Substitutions in a minibinder against a DUF465 domain-containing protein

The target was a DUF465 domain-containing protein from an Acidobacteriota bacterium.

Target sequence: MAMSVLIGETEAREQLMASNEEFRRLAAEHQVYAEQLEKLTHRSHLSEEEKLQEITLKKKKLMLKDQMYSIVQRHRRQAEVQSR

Starting binder: MSEKKRIMIKILEEGEKVLDKLAEELKSKPLSREEKDKLIDETEPELKEIVAKNAGGNKVLKRNIEFTLDFMMDRVVKKVLSNQ

The two are predicted to dock like this:
Amino acid sequence: MAMSVLIGETEAREQLMASNEEFRRLAAEHQVYAEQLEKLTHRSHLSEEEKLQEITLKKKKLMLKDQMYSIVQRHRRQAEVQSR
Amino acid sequence: MSEKKRIMIKILEEGEKVLDKLAEELKSKPLSREEKDKLIDETEPELKEIVAKNAGGNKVLKRNIEFTLDFMMDRVVKKVLSNQ
């Protein structure tokens, strides 16, 4: 991946956090699931229920990530058209 | 070049090296789904550590770069696994 694309994605997230309420809401929800998942991954032994919870949290976190990525890519396309 | 962009490039370059290593590990031998998931799960904290060491106390920059590194990892994993 070209470094310029990676920088652009990082900067787009920054701009969206400042300007887009939907993106901020998705990012906040993603952070909640990430924190819950981190508590599980700090443990060396998980029950079967905790293993299922870990899988569920990963899926929910992934869903939010896909939504945020779509918003980032739309934002970048709009910025490229405007800057030419 | 701004200090923020310089830090971003450094972290992204170091993250690419970690992800190249992950790609090679995923390709090097037949692995079960659980073994692949373990390698992926172990890579995430390595990426977060790179960000933490270089982004200092700038929480916004940290989260913005972590976002991009996470998408880089997803693309690497998808590419390797789609090729077998």

Every structure and outcome here was computed, and none was measured.

Step 1. V60L+R63E+V76M gave a large predicted improvement on the starting binder. On the binder's third helix, Val60 had made no lasting contact, whereas the longer Leu60 reached target Met17. Position 63 only grazed target Arg13 with either charge, and position 76 stayed off the interface. The new hydrophobic contact was the likeliest contributor, though it was not tested alone. All three substitutions entered the working design.

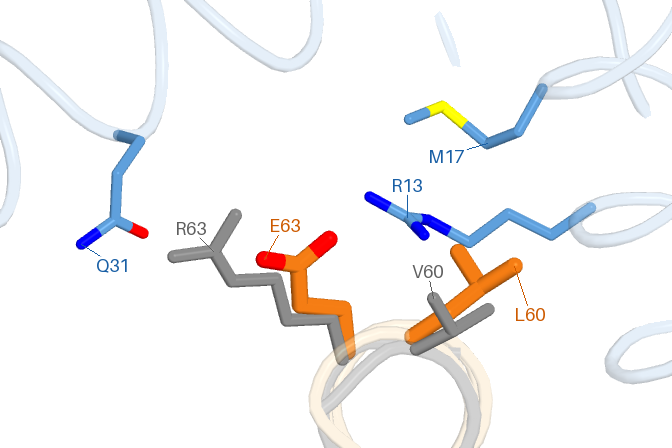
R63E and V60L with target Arg13, Met17 and Gln31, showing old side chains in gray, new ones in orange and target residues in blue. Here and below, any dashes link polar atoms that lie close in one sampled model; the text counts only contacts that most of the models share.

Step 2. Owing to K4E+E16L+L60M, the modelled complex weakened. The salt bridge from binder Lys4 to target Glu14 gave way to two neighboring negative charges, and binder Met60 lost hold of target Met17. These losses probably outweighed the new packing of binder Leu16 against target Ala2, Met3 and Leu6. The working design stood.

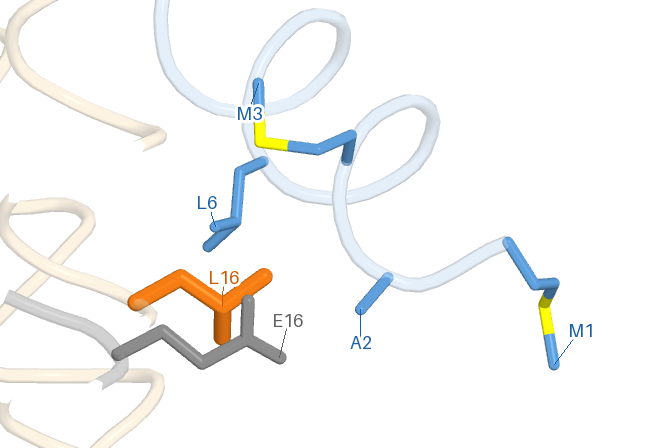
E16L beside target Met1, Ala2, Met3 and Leu6.

Step 3. In the N64H+F67K+R75Y variant, predicted binding was far weaker than in the working design. The binder could not be placed reliably, leaving only the old contacts as clues. Its Asn64 had hydrogen-bonded to target Arg13, its Phe67 had lain against target Arg13, Met68, Tyr69 and Val72, and its Arg75 had paired with target Glu9. Any of these losses could have mattered, and the set was dropped.

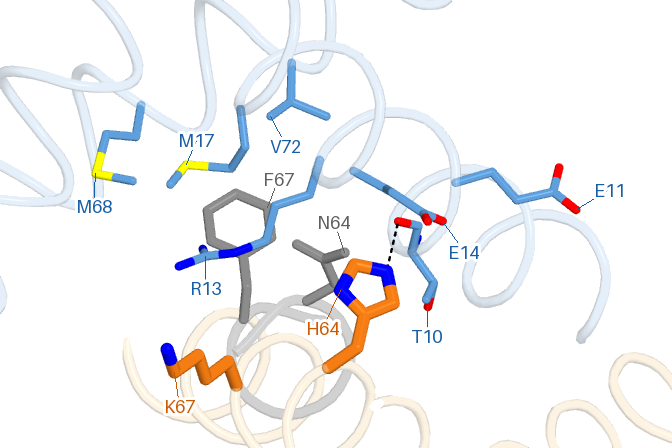
N64H and F67K with target Arg13, Glu14, Met68 and Val72.

Step 4. M8Q+E16Q on the binder sent predicted binding down, and neither was kept. In the first helix, Met8 had covered target Ile7 and Thr10, but Gln8 held only Ile7. Binder position 16 had little contact to lose, so a polar amide on a largely nonpolar patch seemed the likelier cause.

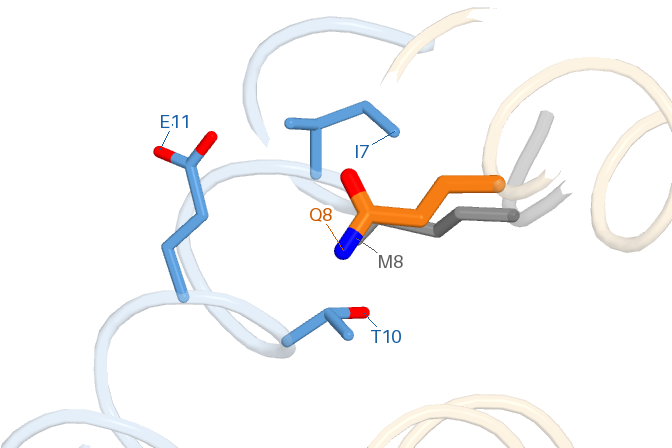
M8Q near target Ile7, Thr10 and Glu11.

Step 5. F67K+T68Q+F71W was a predicted regression from the working design. Binder Lys67 retained target Arg13 but gave up Met68, Tyr69 and Val72. Binder Gln68 hydrogen-bonded to target Glu9 instead of Thr10. Binder Trp71 spread over the patch that the phenylalanine had covered, apparently without making up the difference. All three were discarded.

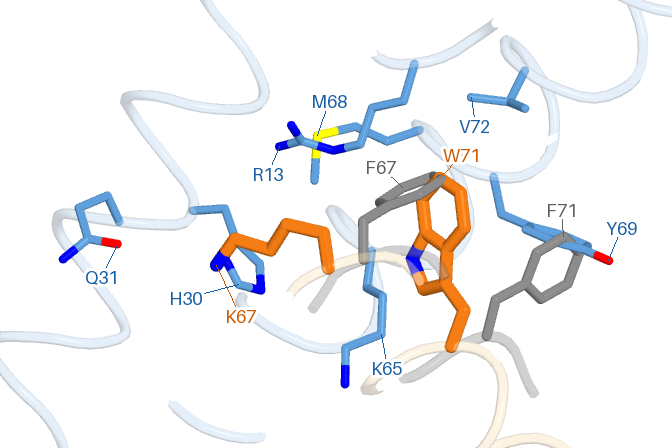
F71W and F67K with target Arg13, Lys65, Met68, Tyr69 and Val72.

Step 6. With L12I+T68S, the computed complex weakened sharply. Binder Leu12 had touched target Met3, Leu6 and Ile7, while isoleucine, which branches closer to the backbone, missed Ile7. Binder Ser68 preserved the hydrogen bonds to target Thr10 despite lacking threonine's methyl group. Looser packing may explain the drop, though the contact changes were modest for its size. The pair was set aside.

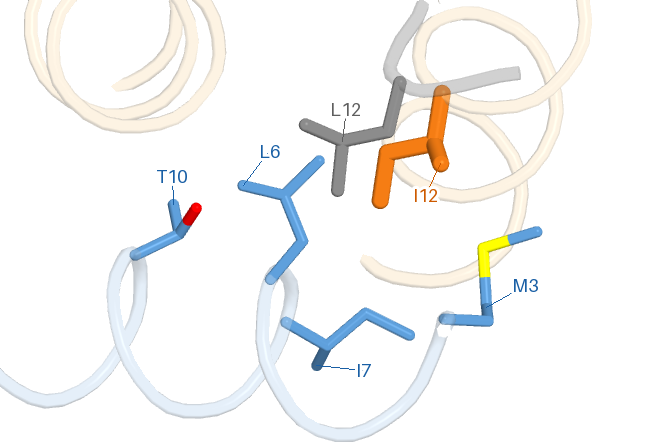
L12I among target Met3, Leu6, Ile7 and Thr10.

Step 7. In the M8I+E13M+R75M variant, the modelled hold on the target was much weaker. Binder Met75 still touched target Met1 but, being uncharged, could not replace the salt bridge to Glu9. Binder Ile8 lost target Ile7, while binder position 13 stayed against target Met3. Either loss could have contributed, and nothing was carried forward.

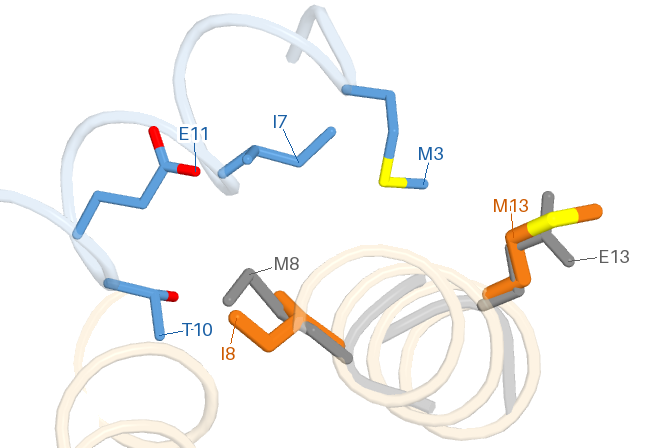
M8I and E13M with target Met3, Ile7, Thr10 and Glu11.

Step 8. M8F+L60Y on the binder cut predicted binding steeply and left no trustworthy model of the complex. Binder Met8 had fitted against target Ile7 and Thr10, and binder Leu60 against target Met17. Rigid aromatic rings may have been too bulky at one or both sites. The working design was unchanged.

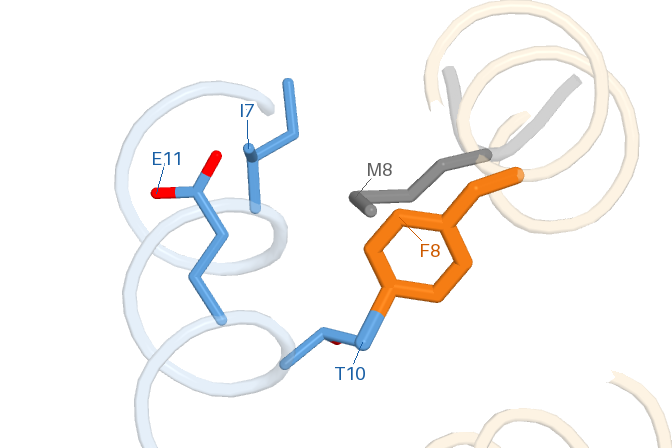
M8F beside target Ile7, Thr10 and Glu11.

Step 9. N64L+T68V was a large predicted regression and was dropped. Binder Asn64 had hydrogen-bonded to target Arg13, and binder Thr68 to target Thr10. Neither nonpolar replacement could make such bonds, but without a dependable docked structure, this step could not show which change mattered.

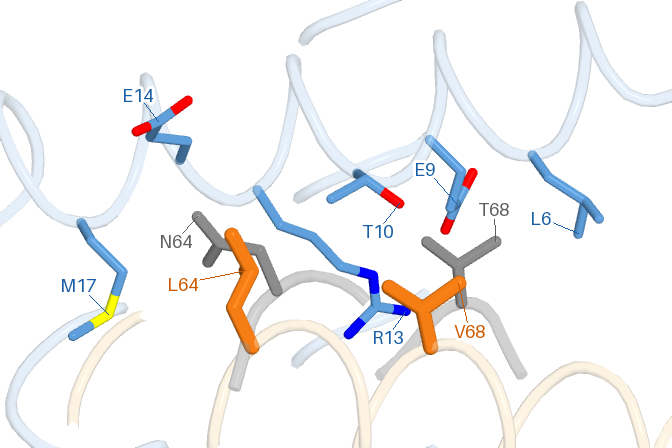
N64L and T68V with target Leu6, Thr10, Arg13 and Glu14.

Step 10. Owing to M8I+I9L+F67M, the predicted complex weakened. Binder Ile8 kept target Ile7 and Thr10 this time, and binder Leu9 added target Met3. Binder Met67, however, left target Met68, Tyr69 and Val72 for His30 and Lys65, and binder Asn64 lost its hydrogen bond to target Arg13. Removing the aromatic ring was a plausible cause, and the set was rejected.

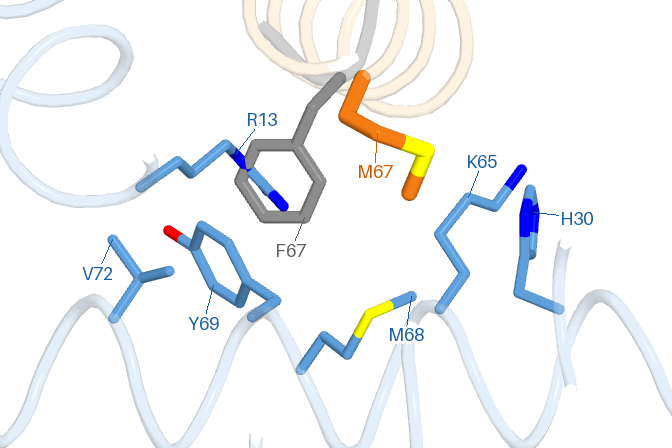
F67M with target Arg13, His30, Lys65, Met68, Tyr69 and Val72.

Step 11. In the N64S+F71V variant, predicted binding was stronger than in the working design. Binder Ser64 kept the hydrogen bond to target Arg13 and released Glu14, which binder Leu60 picked up. Binder Val71 rested on target Lys65 and Tyr69, where phenylalanine had touched Glu9, Tyr69 and Gln73. Smaller side chains may have let the third helix settle better, though neither could be credited alone. Both joined the working design.

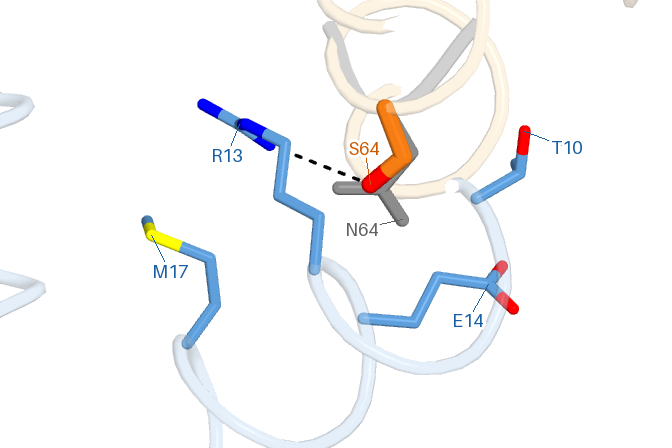
N64S near target Thr10, Arg13, Glu14 and Met17.

Step 12. L12V+E63Y on the binder lowered predicted binding greatly. The shorter Val12 reached target Met3 but no longer Leu6 or Ile7. Binder Tyr63 found no stable partner, and its neighbor Ser64 lost target Arg13. Together with step 6, this suggested that binder position 12 needed leucine's reach. Neither substitution was kept.

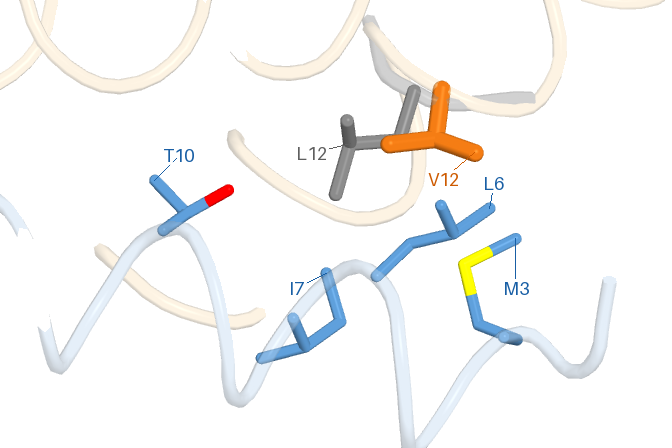
L12V among target Met3, Leu6, Ile7 and Thr10.

Step 13. S64E+T68V+V71L was a severe predicted setback, with no convincing placement of the binder. Its Ser64 had bonded to target Arg13, its Thr68 to target Thr10, and its Val71 had touched target Lys65 and Tyr69. A glutamate at 64 might have been too long, or repelled by nearby target Glu14, but there were no contacts to confirm this. The working design stood.

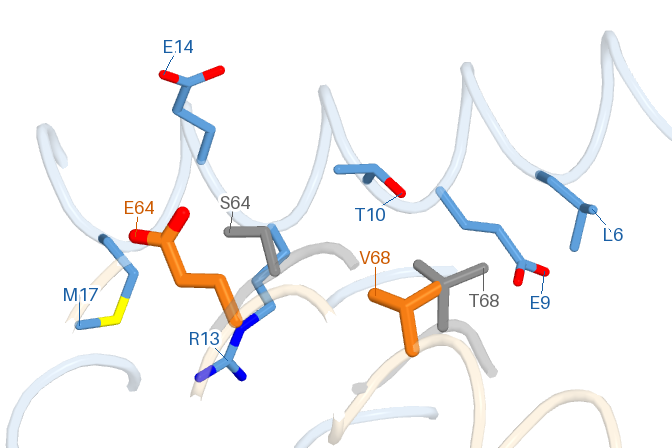
T68V and S64E with target Glu9, Thr10, Arg13 and Glu14.

Step 14. With E44K+E63D+F67Y, the modelled complex weakened. Reversing the charge of Glu44, on the binder's second helix, removed its salt bridge to target Lys61. Binder Tyr67, with its added hydroxyl, kept target Arg13 and Val72 but lost Met68 and Tyr69, while binder Asp63 remained marginal. Either loss could account for the result, and the set was dropped.

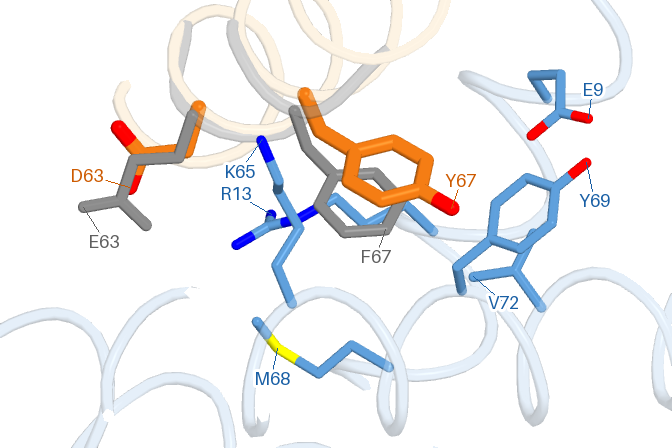
F67Y and E63D with target Arg13, Met68, Tyr69 and Val72.

Step 15. In the K59Q+T68V variant, predicted binding was about as strong as in the working design, which was retained. Binder position 59 stayed out of contact. Binder Val68, similar in shape to threonine, lost the hydrogen bonds to target Thr10 but nestled against Leu6, Glu9 and Thr10. Those bonds therefore looked dispensable, pointing to binder position 64 as the likelier shared problem in steps 9 and 13.

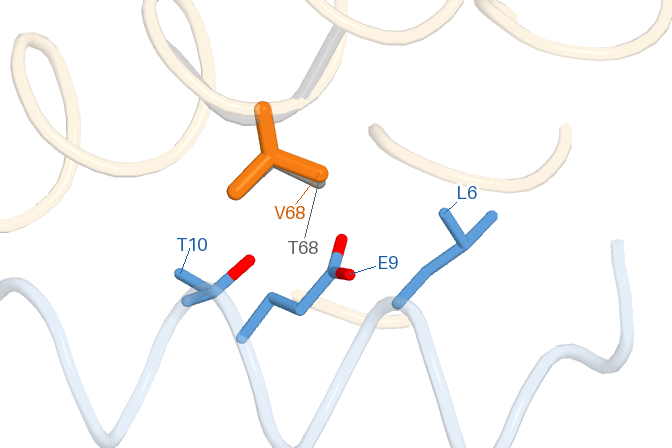
T68V beside target Leu6, Glu9 and Thr10.

Step 16. E63Q+F67W on the binder brought predicted binding down, and the pair was not kept. Binder Trp67 touched the same target residues as phenylalanine, and binder Gln63 still only brushed target Arg13. Binder Thr68 lost its hydrogen bond to the backbone of target Thr10, perhaps because the larger ring shifted the helix, but the contacts did not clearly explain the decline.

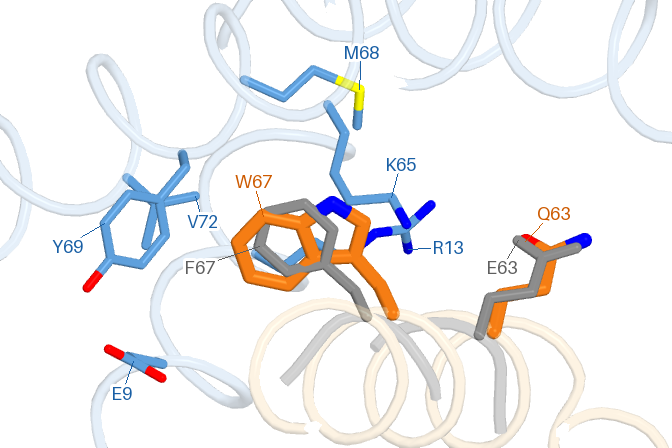
F67W and E63Q with target Arg13, Met68, Tyr69 and Val72.

The best design came from step 11. It carried V60L+R63E+N64S+F71V+V76M and was predicted to bind far better than the starting binder.

Final binder: MSEKKRIMIKILEEGEKVLDKLAEELKSKPLSREEKDKLIDETEPELKEIVAKNAGGNKLLKESIEFTLDVMMDRMVKKVLSNQ

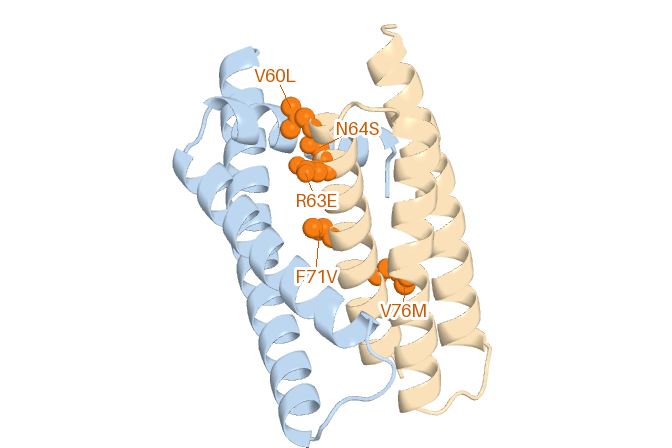
The final complex, with the target in pale blue, the binder in pale orange and side chains that differ from the start as orange spheres.

On the binder's first helix, the predictions favored Met8 and Leu12 over the largely nonpolar patch of target Met3, Leu6, Ile7 and Thr10. On its third helix, they favored leucine at 60 against target Met17, a small hydrogen-bonding residue at 64 for target Arg13, and phenylalanine at 67 against target Arg13, Met68, Tyr69 and Val72. Binder position 68 accepted threonine or valine, and valine suited 71 alongside serine at 64.

Around this core, the favored designs matched charges: binder Lys4 and Lys5 met target Glu14 and Glu11, binder Asp41 and Glu44 met target Lys58 and Lys61, and binder Asp70 and Asp74 met target Lys65. They also kept binder Arg75, which finished hydrogen-bonded to target Tyr69.

The predictions disfavored binders with reversed charges at 4 or 44, isoleucine or valine at 12, aromatic rings at both 8 and 60, larger residues at 64, or any tested replacement at 8, 67 or 75. Because the substitutions always came in groups, each of these preferences remains an inference.